# Editing an antibody Fv against ribosomal protein uL29

The target, large ribosomal subunit protein uL29 from the TACK group: MPLVRLSELREMDRKSLEDKLLELKRELFRVRVQKAVSGQLDNPSVEKELRKSIARVLTVMRERGYIKPRRRL

The starting antibody Fv: VH: QVQLQESGPGLVKPSQTLSLSCTVSGGSTPSSNSIFSWIRQYPGKGLEWIGYIASSGNTNYNPSLKSRITISQHTSENQFSLKLNSVTVADTAVYYCARLTIISSSTDIELIWGQGTMVTVSS VL: QSVLTQPPSASGSPGQSVTISCTGTSSDVEGFDFISWYQHHPGKAPKLIISELFPGPSGVPDRFSGSKSGNTASLTVSGLQAEDEAEYYCSSLNDGLISVFGGGTKLTVL

This is the structural model for those sequences.
Amino acid sequence: MPLVRLSELREMDRKSLEDKLLELKRELFRVRVQKAVSGQLDNPSVEKELRKSIARVLTVMRERGYIKPRRRL
Amino acid sequence: QVQLQESGPGLVKPSQTLSLSCTVSGGSTPSSNSIFSWIRQYPGKGLEWIGYIASSGNTNYNPSLKSRITISQHTSENQFSLKLNSVTVADTAVYYCARLTIISSSTDIELIWGQGTMVTVSS
Amino acid sequence: QSVLTQPPSASGSPGQSVTISCTGTSSDVEGFDFISWYQHHPGKAPKLIISELFPGPSGVPDRFSGSKSGNTASLTVSGLQAEDEAEYYCSSLNDGLISVFGGGTKLTVL
Repeated sequence: MPLVRLSELREMDRKSLEDKLLELKRELFRVRVQKAVSGQLDNPSVEKELRKSIARVLTVMRERGYIKPRRRL
Repeated sequence: QVQLQESGPGLVKPSQTLSLSCTVSGGSTPSSNSIFSWIRQYPGKGLEWIGYIASSGNTNYNPSLKSRITISQHTSENQFSLKLNSVTVADTAVYYCARLTIISSSTDIELIWGQGTMVTVSS
Repeated sequence: QSVLTQPPSASGSPGQSVTISCTGTSSDVEGFDFISWYQHHPGKAPKLIISELFPGPSGVPDRFSGSKSGNTASLTVSGLQAEDEAEYYCSSLNDGLISVFGGGTKLTVL
């Protein structure tokens, strides 16, 4: 189940995209700590979906010039 | 409020096992949802992460040191420990313990370091 | 293993701004590696001053700021003061919570 749809992201302004990125990164960090504490993945798809959602946000931000293109670093 | 204090010998001979303890004191909440780490600073070099033990007992170690490390938790004493086998002069460092806790009611983290303890490996 | 490269030294005059870089050779999931900055005064424990995901401890002046682009993170210290003279370390956490520290940058306030 996708955590965020690309269509939703494309309707967000810069501030909303930045806030979403931070929210997703914080959740990914929380999931990684929970995995370390539990010693196993209770729901292994959650980490993958978070990484995909972060990538979607970054793609939209790059398209709009809010961040540098990947090949330029 | 919460404090971490390293303890152990200041001097260890080469080839022996270095044993350190970290005591967690203060605070009103048990250290659930926590990662307890050891970090060291070699004289003239930067910081090096050694490894951690989670509050569940799960461990993860720096691959370069993994064969010599054991980190253990002693929950009834609010302690965790580091054992480093077969030490050499290269293991001379200030050793720090640290605790990272996720605050369950928020997205915040709490990271607390101990004061550090100097360990010298010398004949 | 990931390597975090920092310049060994940096300097600035009181009131100026200094930027310290931290460049990784870690995996290409840079958006998922969490970067932090520590200030270390000799004889004291390292102090977390900037985290990519979380505000640092209270009492960290607003003149410390962090940024990240590609595989490079930057710490900027504006309005330099004498007490800012210290060693600064970047650190990265990967998906296994394995930490890597940069080699450190000695900041001198002229």

The site is mostly helical. Hydrophobic Leu28, Phe29, Val33, Ala36 and Val37 lie among basic Lys25, Arg26, Arg30 and Arg32. The starting heavy chain covers the stretch from Phe29 to Val37, while the light chain gathers around Lys25, Phe29 and Arg32.

All structures and binding effects here come from computer prediction, not laboratory measurement. Binder residues carry H: or L: for the heavy or light chain and are numbered sequentially along each chain; target residues have no prefix. Each round is compared with the parent sequence, the best design so far, and only edits that improve on it are carried forward.

## Round 1: H:Y52R and H:T107K

H:Tyr52 grazes Ala36, and H:Thr107 grazes Arg30. What happens when both become basic?

The pair is predicted to be tolerated. The new side chains stay just as peripheral, which may explain why a lysine near Arg30 carries no evident cost.

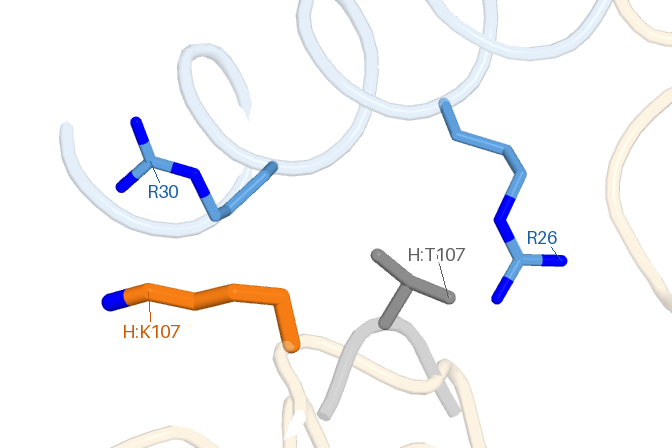
H:T107K near Arg26 and Arg30, with the old side chain gray, the new one orange and target residues blue. Dashes in these pictures mark polar contacts in a single prediction; the text follows the consensus of the predictions, so the two can differ.

## Round 2: H:I102N, H:T107S and L:G31D

H:Ile102 rests on Val33, H:Thr107 skims Arg30, and L:Gly31 has no lasting contact. How does a more polar set fare?

Predicted binding is about the same. H:Asn102 meets Arg30 and Val33, H:Ser107 makes a backbone hydrogen bond with Arg30, and L:Asp31 forms salt bridges with Arg62 and Arg70. The cost of stripping water from these polar groups may offset the gains.

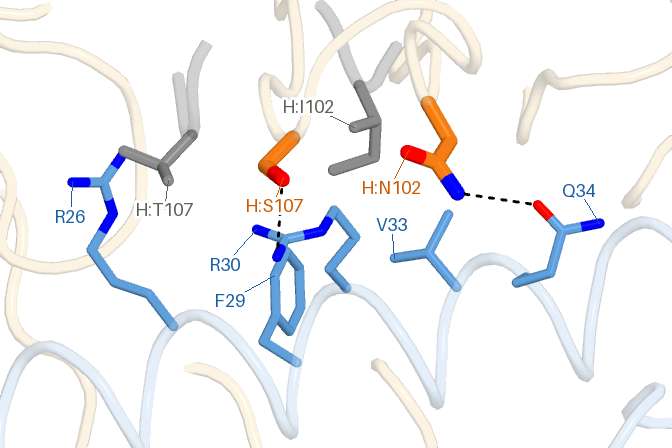
H:I102N and H:T107S beside Arg30, Val33 and Gln34.

## Round 3: H:S55A and L:F32Y

H:Ser55 brushes Val37. L:Phe32 lies against Leu28, Arg51 and Ile54 and has a backbone hydrogen bond with Arg32. What comes of removing one hydroxyl and adding another?

The edits are predicted to be neutral. L:Tyr32 hydrogen-bonds to the Arg51 backbone but leaves Leu28 and Arg32, apparently an even trade. H:Ala55 remains marginal.

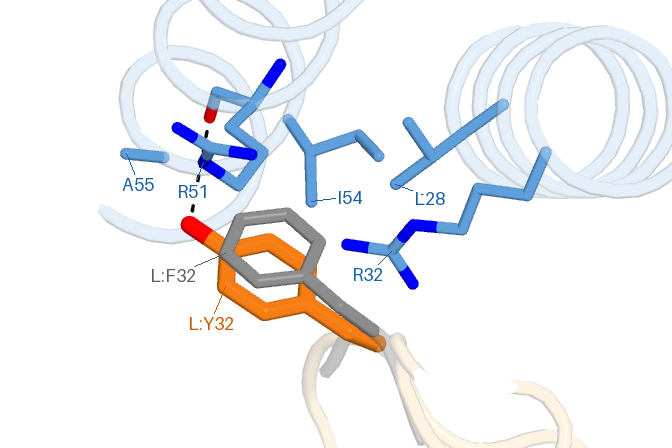
L:F32Y among Leu28, Arg32, Arg51 and Ile54.

## Round 4: L:G31S and L:L53V

L:Gly31 is unengaged, while L:Leu53 touches Lys25, Arg26 and Phe29, with a backbone hydrogen bond to Arg26. How do serine and a shorter valine compare?

The design is predicted to bind about as well. L:Val53 keeps Phe29 and the hydrogen bond, so leucine's extra reach seems dispensable. L:Ser31 finds no partner.

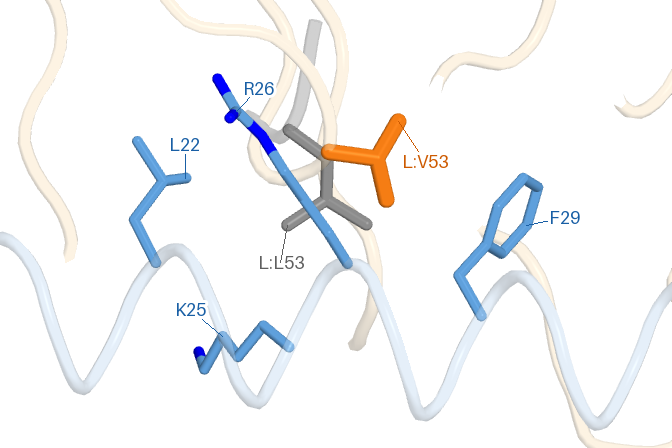
L:L53V beside Lys25, Arg26 and Phe29.

## Round 5: H:N58A and L:N94G

H:Asn58 hydrogen-bonds to the Ala36 backbone, and L:Asn94 skims Arg32. What if both amides go?

Their removal is predicted to be tolerated. The hydrogen bond disappears, as does L:Asp95's contact with Arg32. Water may readily replace a bond at this edge of the site.

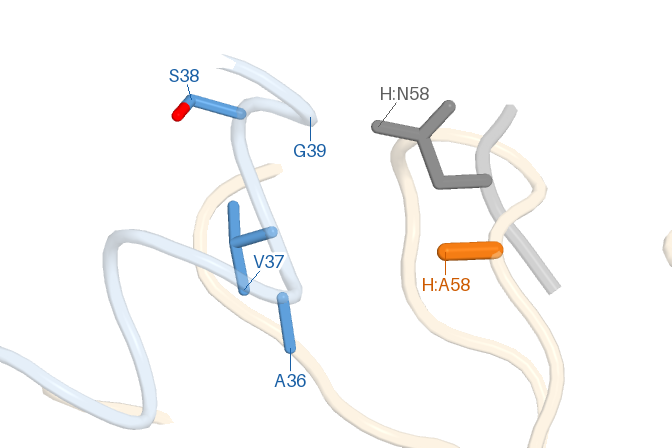
H:N58A near Ala36 and Val37.

## Round 6: H:N33R and L:L53R

H:Asn33 grazes Val37, and L:Leu53 spans Lys25, Arg26 and Phe29. What does arginine do at each?

Predicted binding hardly changes. H:Arg33 stays marginal, and L:Arg53 retains only Phe29, perhaps through its hydrocarbon stem. New heavy-chain contacts with Val33, Ala36 and Val37 may compensate.

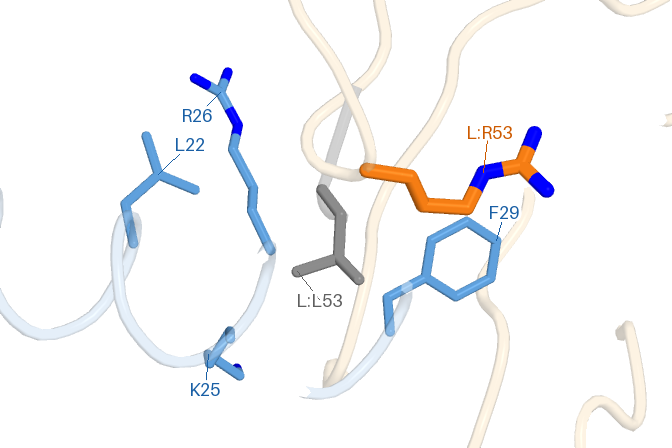
L:L53R with Lys25, Arg26 and Phe29.

## Round 7: H:Y52L and L:L97P

H:Tyr52 brushes Ala36, while L:Leu97 leans on Arg32 and Val33. How do leucine and proline fare in their places?

This variant is predicted to bind comparably. The Fv repositions, with L:Pro97 against Ala36 and H:Leu52 just reaching Val37. Contacts seem to be redistributed without net benefit.

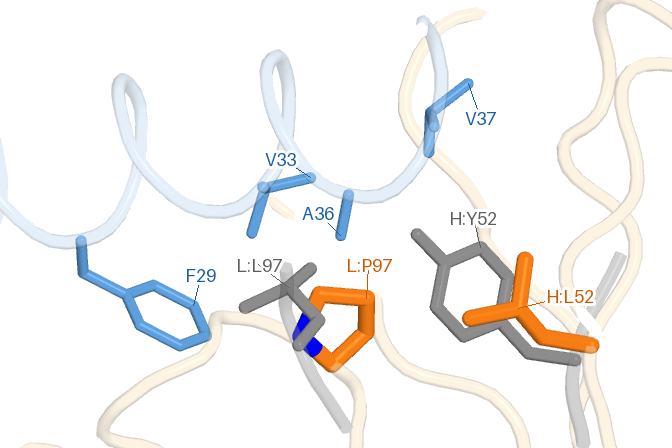
L:L97P and H:Y52L near Val33, Ala36 and Val37, with the old binder laid onto the new pose.

## Round 8: H:S34R and L:F54V

H:Ser34 skims Val37, and L:Phe54 sits against Phe29. What follows from lengthening one and shortening the other?

The edits are predicted to be tolerated. H:Arg34 stays peripheral and L:Val54 loses touch with the target. Several other side chains surround Phe29, probably making this aromatic contact redundant.

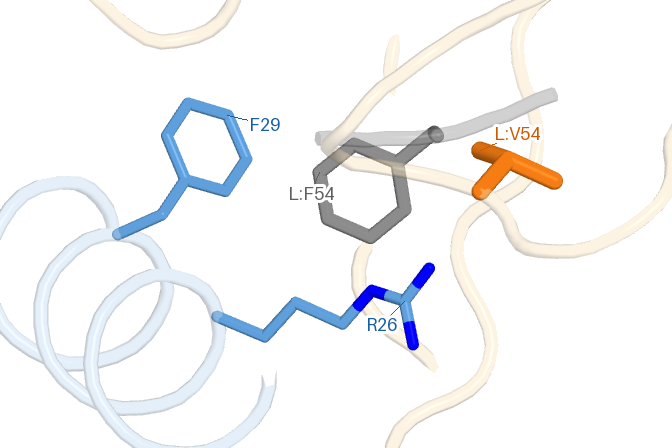
L:F54V near Arg26 and Phe29.

## Round 9: H:N58A, H:S106T and L:L53V

H:Asn58 bonds to the Ala36 backbone, H:Ser106 grazes Arg30, and L:Leu53 covers Lys25, Arg26 and Phe29. How do these edits combine?

No real change in binding is predicted. L:Val53 holds only Phe29, H:Ala58 loses the hydrogen bond, and H:Thr106 drifts clear. A new salt bridge from L:Asp95 to Arg32 may balance the losses.

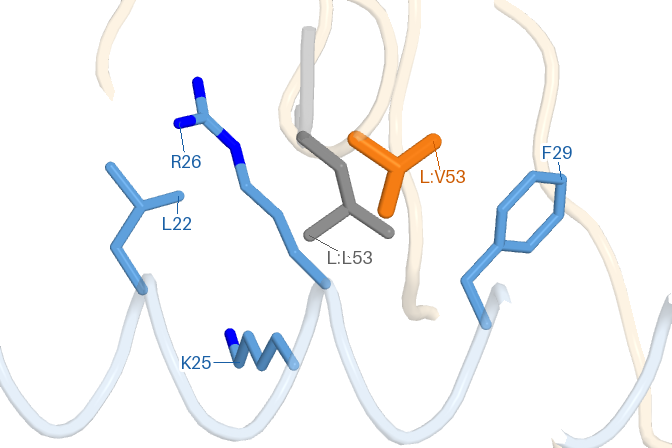
L:L53V facing Lys25, Arg26 and Phe29.

## Round 10: H:A54W and L:F34W

H:Ala54 lightly touches Ala36 and Val37, while L:Phe34 nestles against Lys25, Leu28 and Phe29. What does tryptophan do at both positions?

The pair is predicted to be severely damaging. No reliable binding arrangement emerges, so there are no contacts to interpret. Crowding is plausible, but either tryptophan could be responsible.

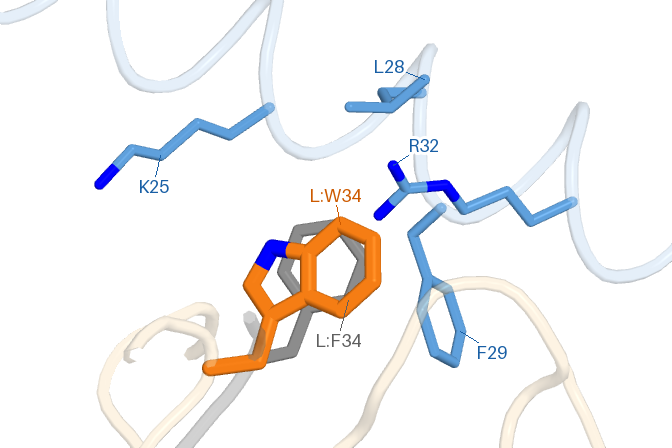
L:F34W with Lys25, Leu28, Phe29 and Arg32.

## Round 11: L:G31K, L:F32A and L:F34L

L:Gly31 is free, L:Phe32 contacts Leu28, Arg32, Arg51 and Ile54, and L:Phe34 meets Lys25, Leu28 and Phe29. What happens when this CDR-L1 loop gains a lysine and sheds both rings?

The design is predicted to bind more tightly and becomes the parent sequence. L:Leu34 keeps Phe29, while L:Lys31 and L:Ala32 make no lasting contact. L:Asp33 gains a salt bridge with Arg32, and H:Ile102 reaches Arg30. A slimmer loop may settle more easily against the helix, though no single edit can be credited.

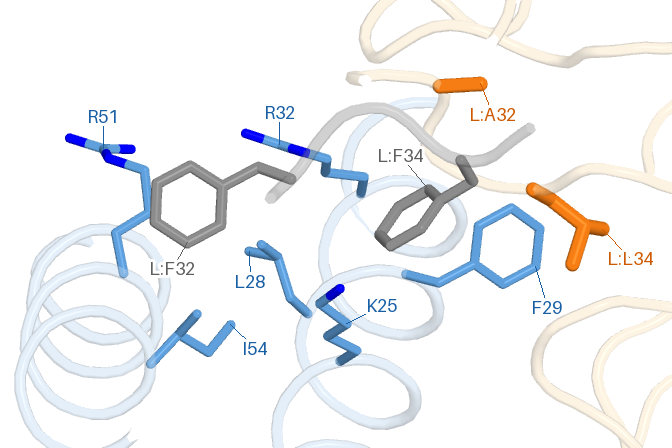
L:F34L and L:F32A near Leu28, Phe29, Arg32 and Ile54.

## Round 12: L:A32G and L:P55L

L:Ala32 stands clear of the target, and L:Pro55 grazes Arg26. What do glycine and leucine bring?

They are predicted to strengthen binding, and both join the parent sequence. L:Gly32 only brushes Leu21 and Lys25, and L:Leu55 only skims Arg26, but the whole Fv moves. H:Asn33, H:Ile35 and H:Ala54 now meet Val37, Val33 and Ala36 respectively, while L:Asp33 loses its salt bridge. Greater backbone freedom may allow a better fit over this hydrophobic patch.

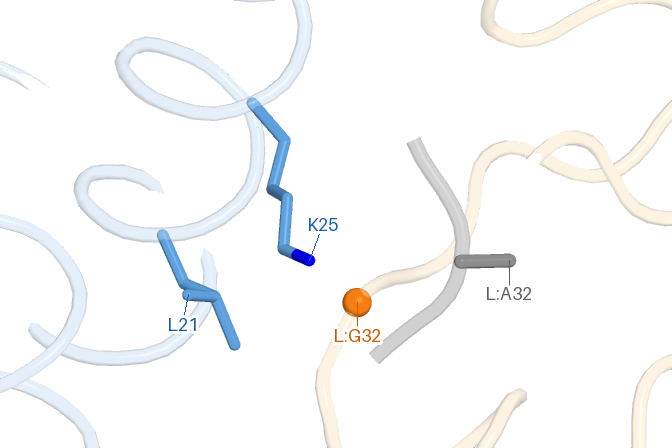
L:A32G near Leu21 and Lys25, with the old binder laid onto the new pose.

## Round 13: H:S55M and L:L34A

In the parent sequence, H:Ser55 now hydrogen-bonds to the Val37 backbone, and L:Leu34 rests on Lys25 and Phe29. How do methionine and alanine compare?

This variant is predicted to bind much more weakly. H:Met55 cannot make the side-chain hydrogen bond, and L:Ala34 falls short of the target. The Fv shifts, giving up contacts with Val33, Val37 and Ile67 and bringing L:Lys68 near the like-charged Lys25. Either edit may have removed an anchor.

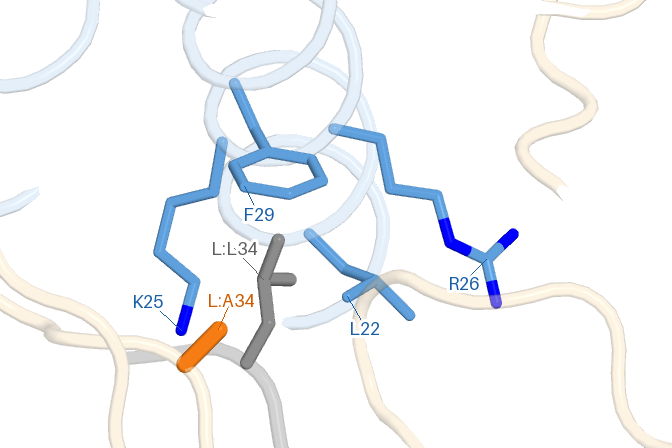
L:L34A beside Lys25 and Phe29.

## Round 14: H:I102L and L:G96D

H:Ile102 lies against Arg30 and Val33, and L:Gly96 has no partner. What is the effect of an isomer swap and an added acid?

The pair is predicted to be advantageous and enters the parent sequence. H:Leu102 extends to Gln34, H:Ile103 gains a backbone hydrogen bond with Arg30, and L:Asp96 forms a salt bridge with Arg32. Both shape and charge pairing could contribute.

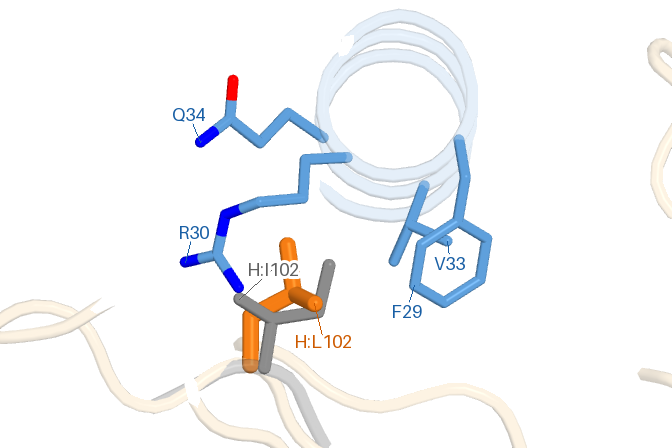
H:I102L against Arg30, Val33 and Gln34.

## Round 15: H:T29I, H:I109V and L:K31T

H:Thr29 is off the interface, H:Ile109 touches Phe29, and L:Lys31 now lies on Leu58, close to positive Arg62. What do these uncharged replacements do?

Predicted binding stays level. H:Val109 keeps Phe29, H:Ile29 remains distant, and L:Thr31 keeps Leu58 without the like charge. Any relief may be offset by lost heavy-chain contacts with Val33 and Gln34.

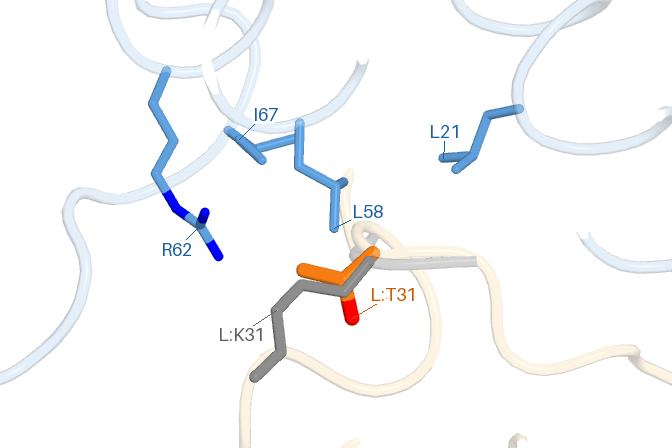
L:K31T near Leu58 and Arg62.

## Round 16: L:E30D and L:D33S

L:Glu30 lies against Ile67 and hydrogen-bonds to the backbone of the target's Lys68, while L:Asp33 grazes Lys25. What if one acid is shortened and the other neutralized?

The design is predicted to bind far worse. L:Asp30 loses the hydrogen bond and only skims Leu58 and Ile67, probably for lack of reach. L:Ser33 makes a backbone hydrogen bond with Lys25, but that lysine loses its salt bridge to L:Asp95 and now has L:Lys68 nearby. Reach, charge balance or both may explain the drop.

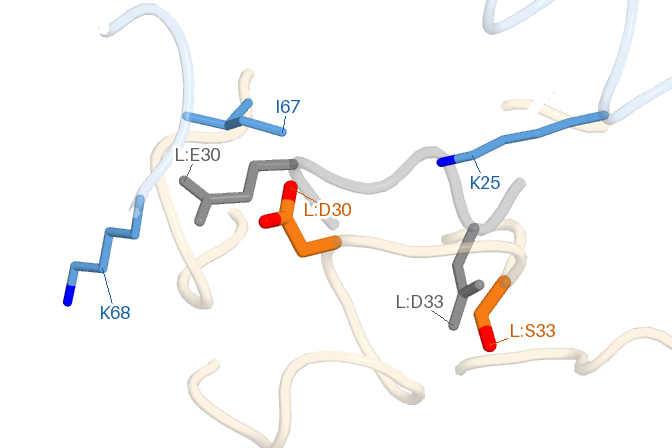
L:E30D and L:D33S with the target's Lys25, Ile67 and Lys68.

## Round 17: L:K31T and L:L53V

L:Lys31 touches Leu58 near Arg62, and L:Leu53 touches Phe29. How do smaller, branched residues perform?

Both edits together are predicted to be tolerated. The Leu58 and Phe29 contacts survive. Removing the positive charge again brings no gain, suggesting that repulsion from Arg62 is mild.

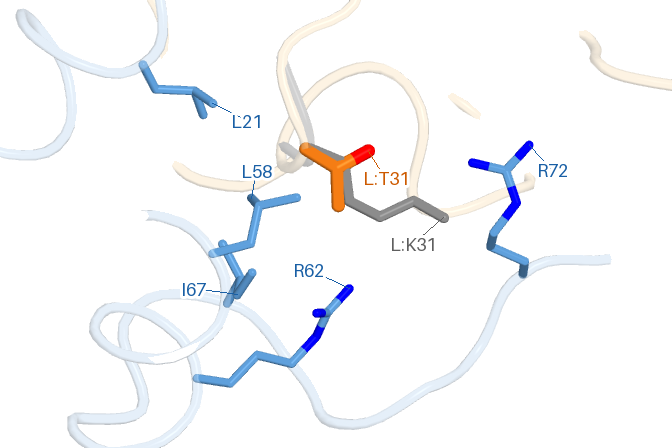
L:K31T with Leu58, Arg62 and Ile67.

## Round 18: H:N58I, L:D33N and L:N94D

H:Asn58 skims Lys35, Ala36 and Gly39, L:Asp33 grazes Lys25, and L:Asn94 is unengaged. What comes of adding a hydrophobic residue and relocating a charge?

The variant is predicted to bind about equally well. H:Ile58 settles on Ala36, L:Asn33 stays marginal and L:Asp94 finds no partner, while contacts with Gln34 and Leu58 fade. Position L:33 apparently need not be acidic, which points toward L:E30D in round 16, although the new L:Asp94 could be compensating here.

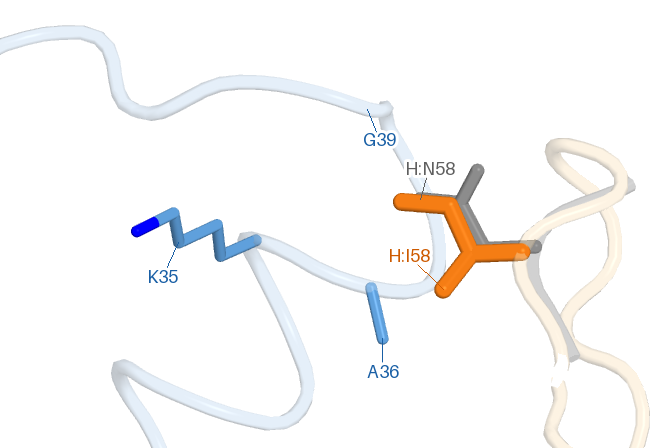
H:N58I near Lys35, Ala36 and Gly39.

## The resulting design

The best design overall is the one from round 14: VH: QVQLQESGPGLVKPSQTLSLSCTVSGGSTPSSNSIFSWIRQYPGKGLEWIGYIASSGNTNYNPSLKSRITISQHTSENQFSLKLNSVTVADTAVYYCARLTLISSSTDIELIWGQGTMVTVSS VL: QSVLTQPPSASGSPGQSVTISCTGTSSDVEKGDLISWYQHHPGKAPKLIISELFLGPSGVPDRFSGSKSGNTASLTVSGLQAEDEAEYYCSSLNDDLISVFGGGTKLTVL

It carries H:I102L, L:G31K, L:F32G, L:F34L, L:P55L and L:G96D. It is predicted to bind far better than the starting Fv, with moderate confidence in the modelled interface.

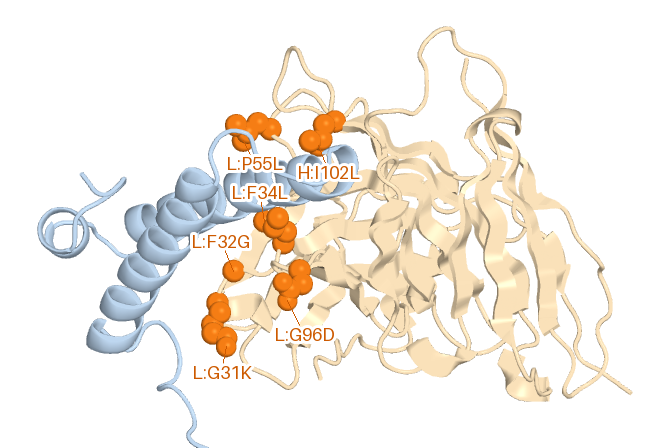
The whole final complex, with the target pale blue, the binder pale orange and side chains that differ from the start as orange spheres.

## What this target wants from a binder

The predictions favor an aliphatic cradle for Phe29, built from H:Leu100, H:Ile109, L:Leu34, L:Leu53, L:Leu93 and L:Leu97. Valine is tolerated at H:109 and L:53, whereas L:34 appears to need a medium-sized hydrophobic side chain. Further along the helix, H:Ile35 and H:Leu102 cover Val33, small H:Ala54 fits against Ala36 and Val37, and H:Ser56 hydrogen-bonds to their backbone.

Around this core, the models favor acids that reach a partner: L:Asp95 with Lys25, L:Asp96 with Arg32, and the longer L:Glu30 with the target's Lys68 backbone. CDR-H3 holds Arg30 through backbone hydrogen bonds. A small residue at L:32 accompanies the predicted gains, while L:31 and H:58 accept varied chemistry.

The combinations to avoid are tryptophans at H:54 and L:34, alanine at L:34 with methionine at H:55, and aspartate at L:30 with serine at L:33. These edits come in pairs, so the predictions warn against each pair more firmly than against either member.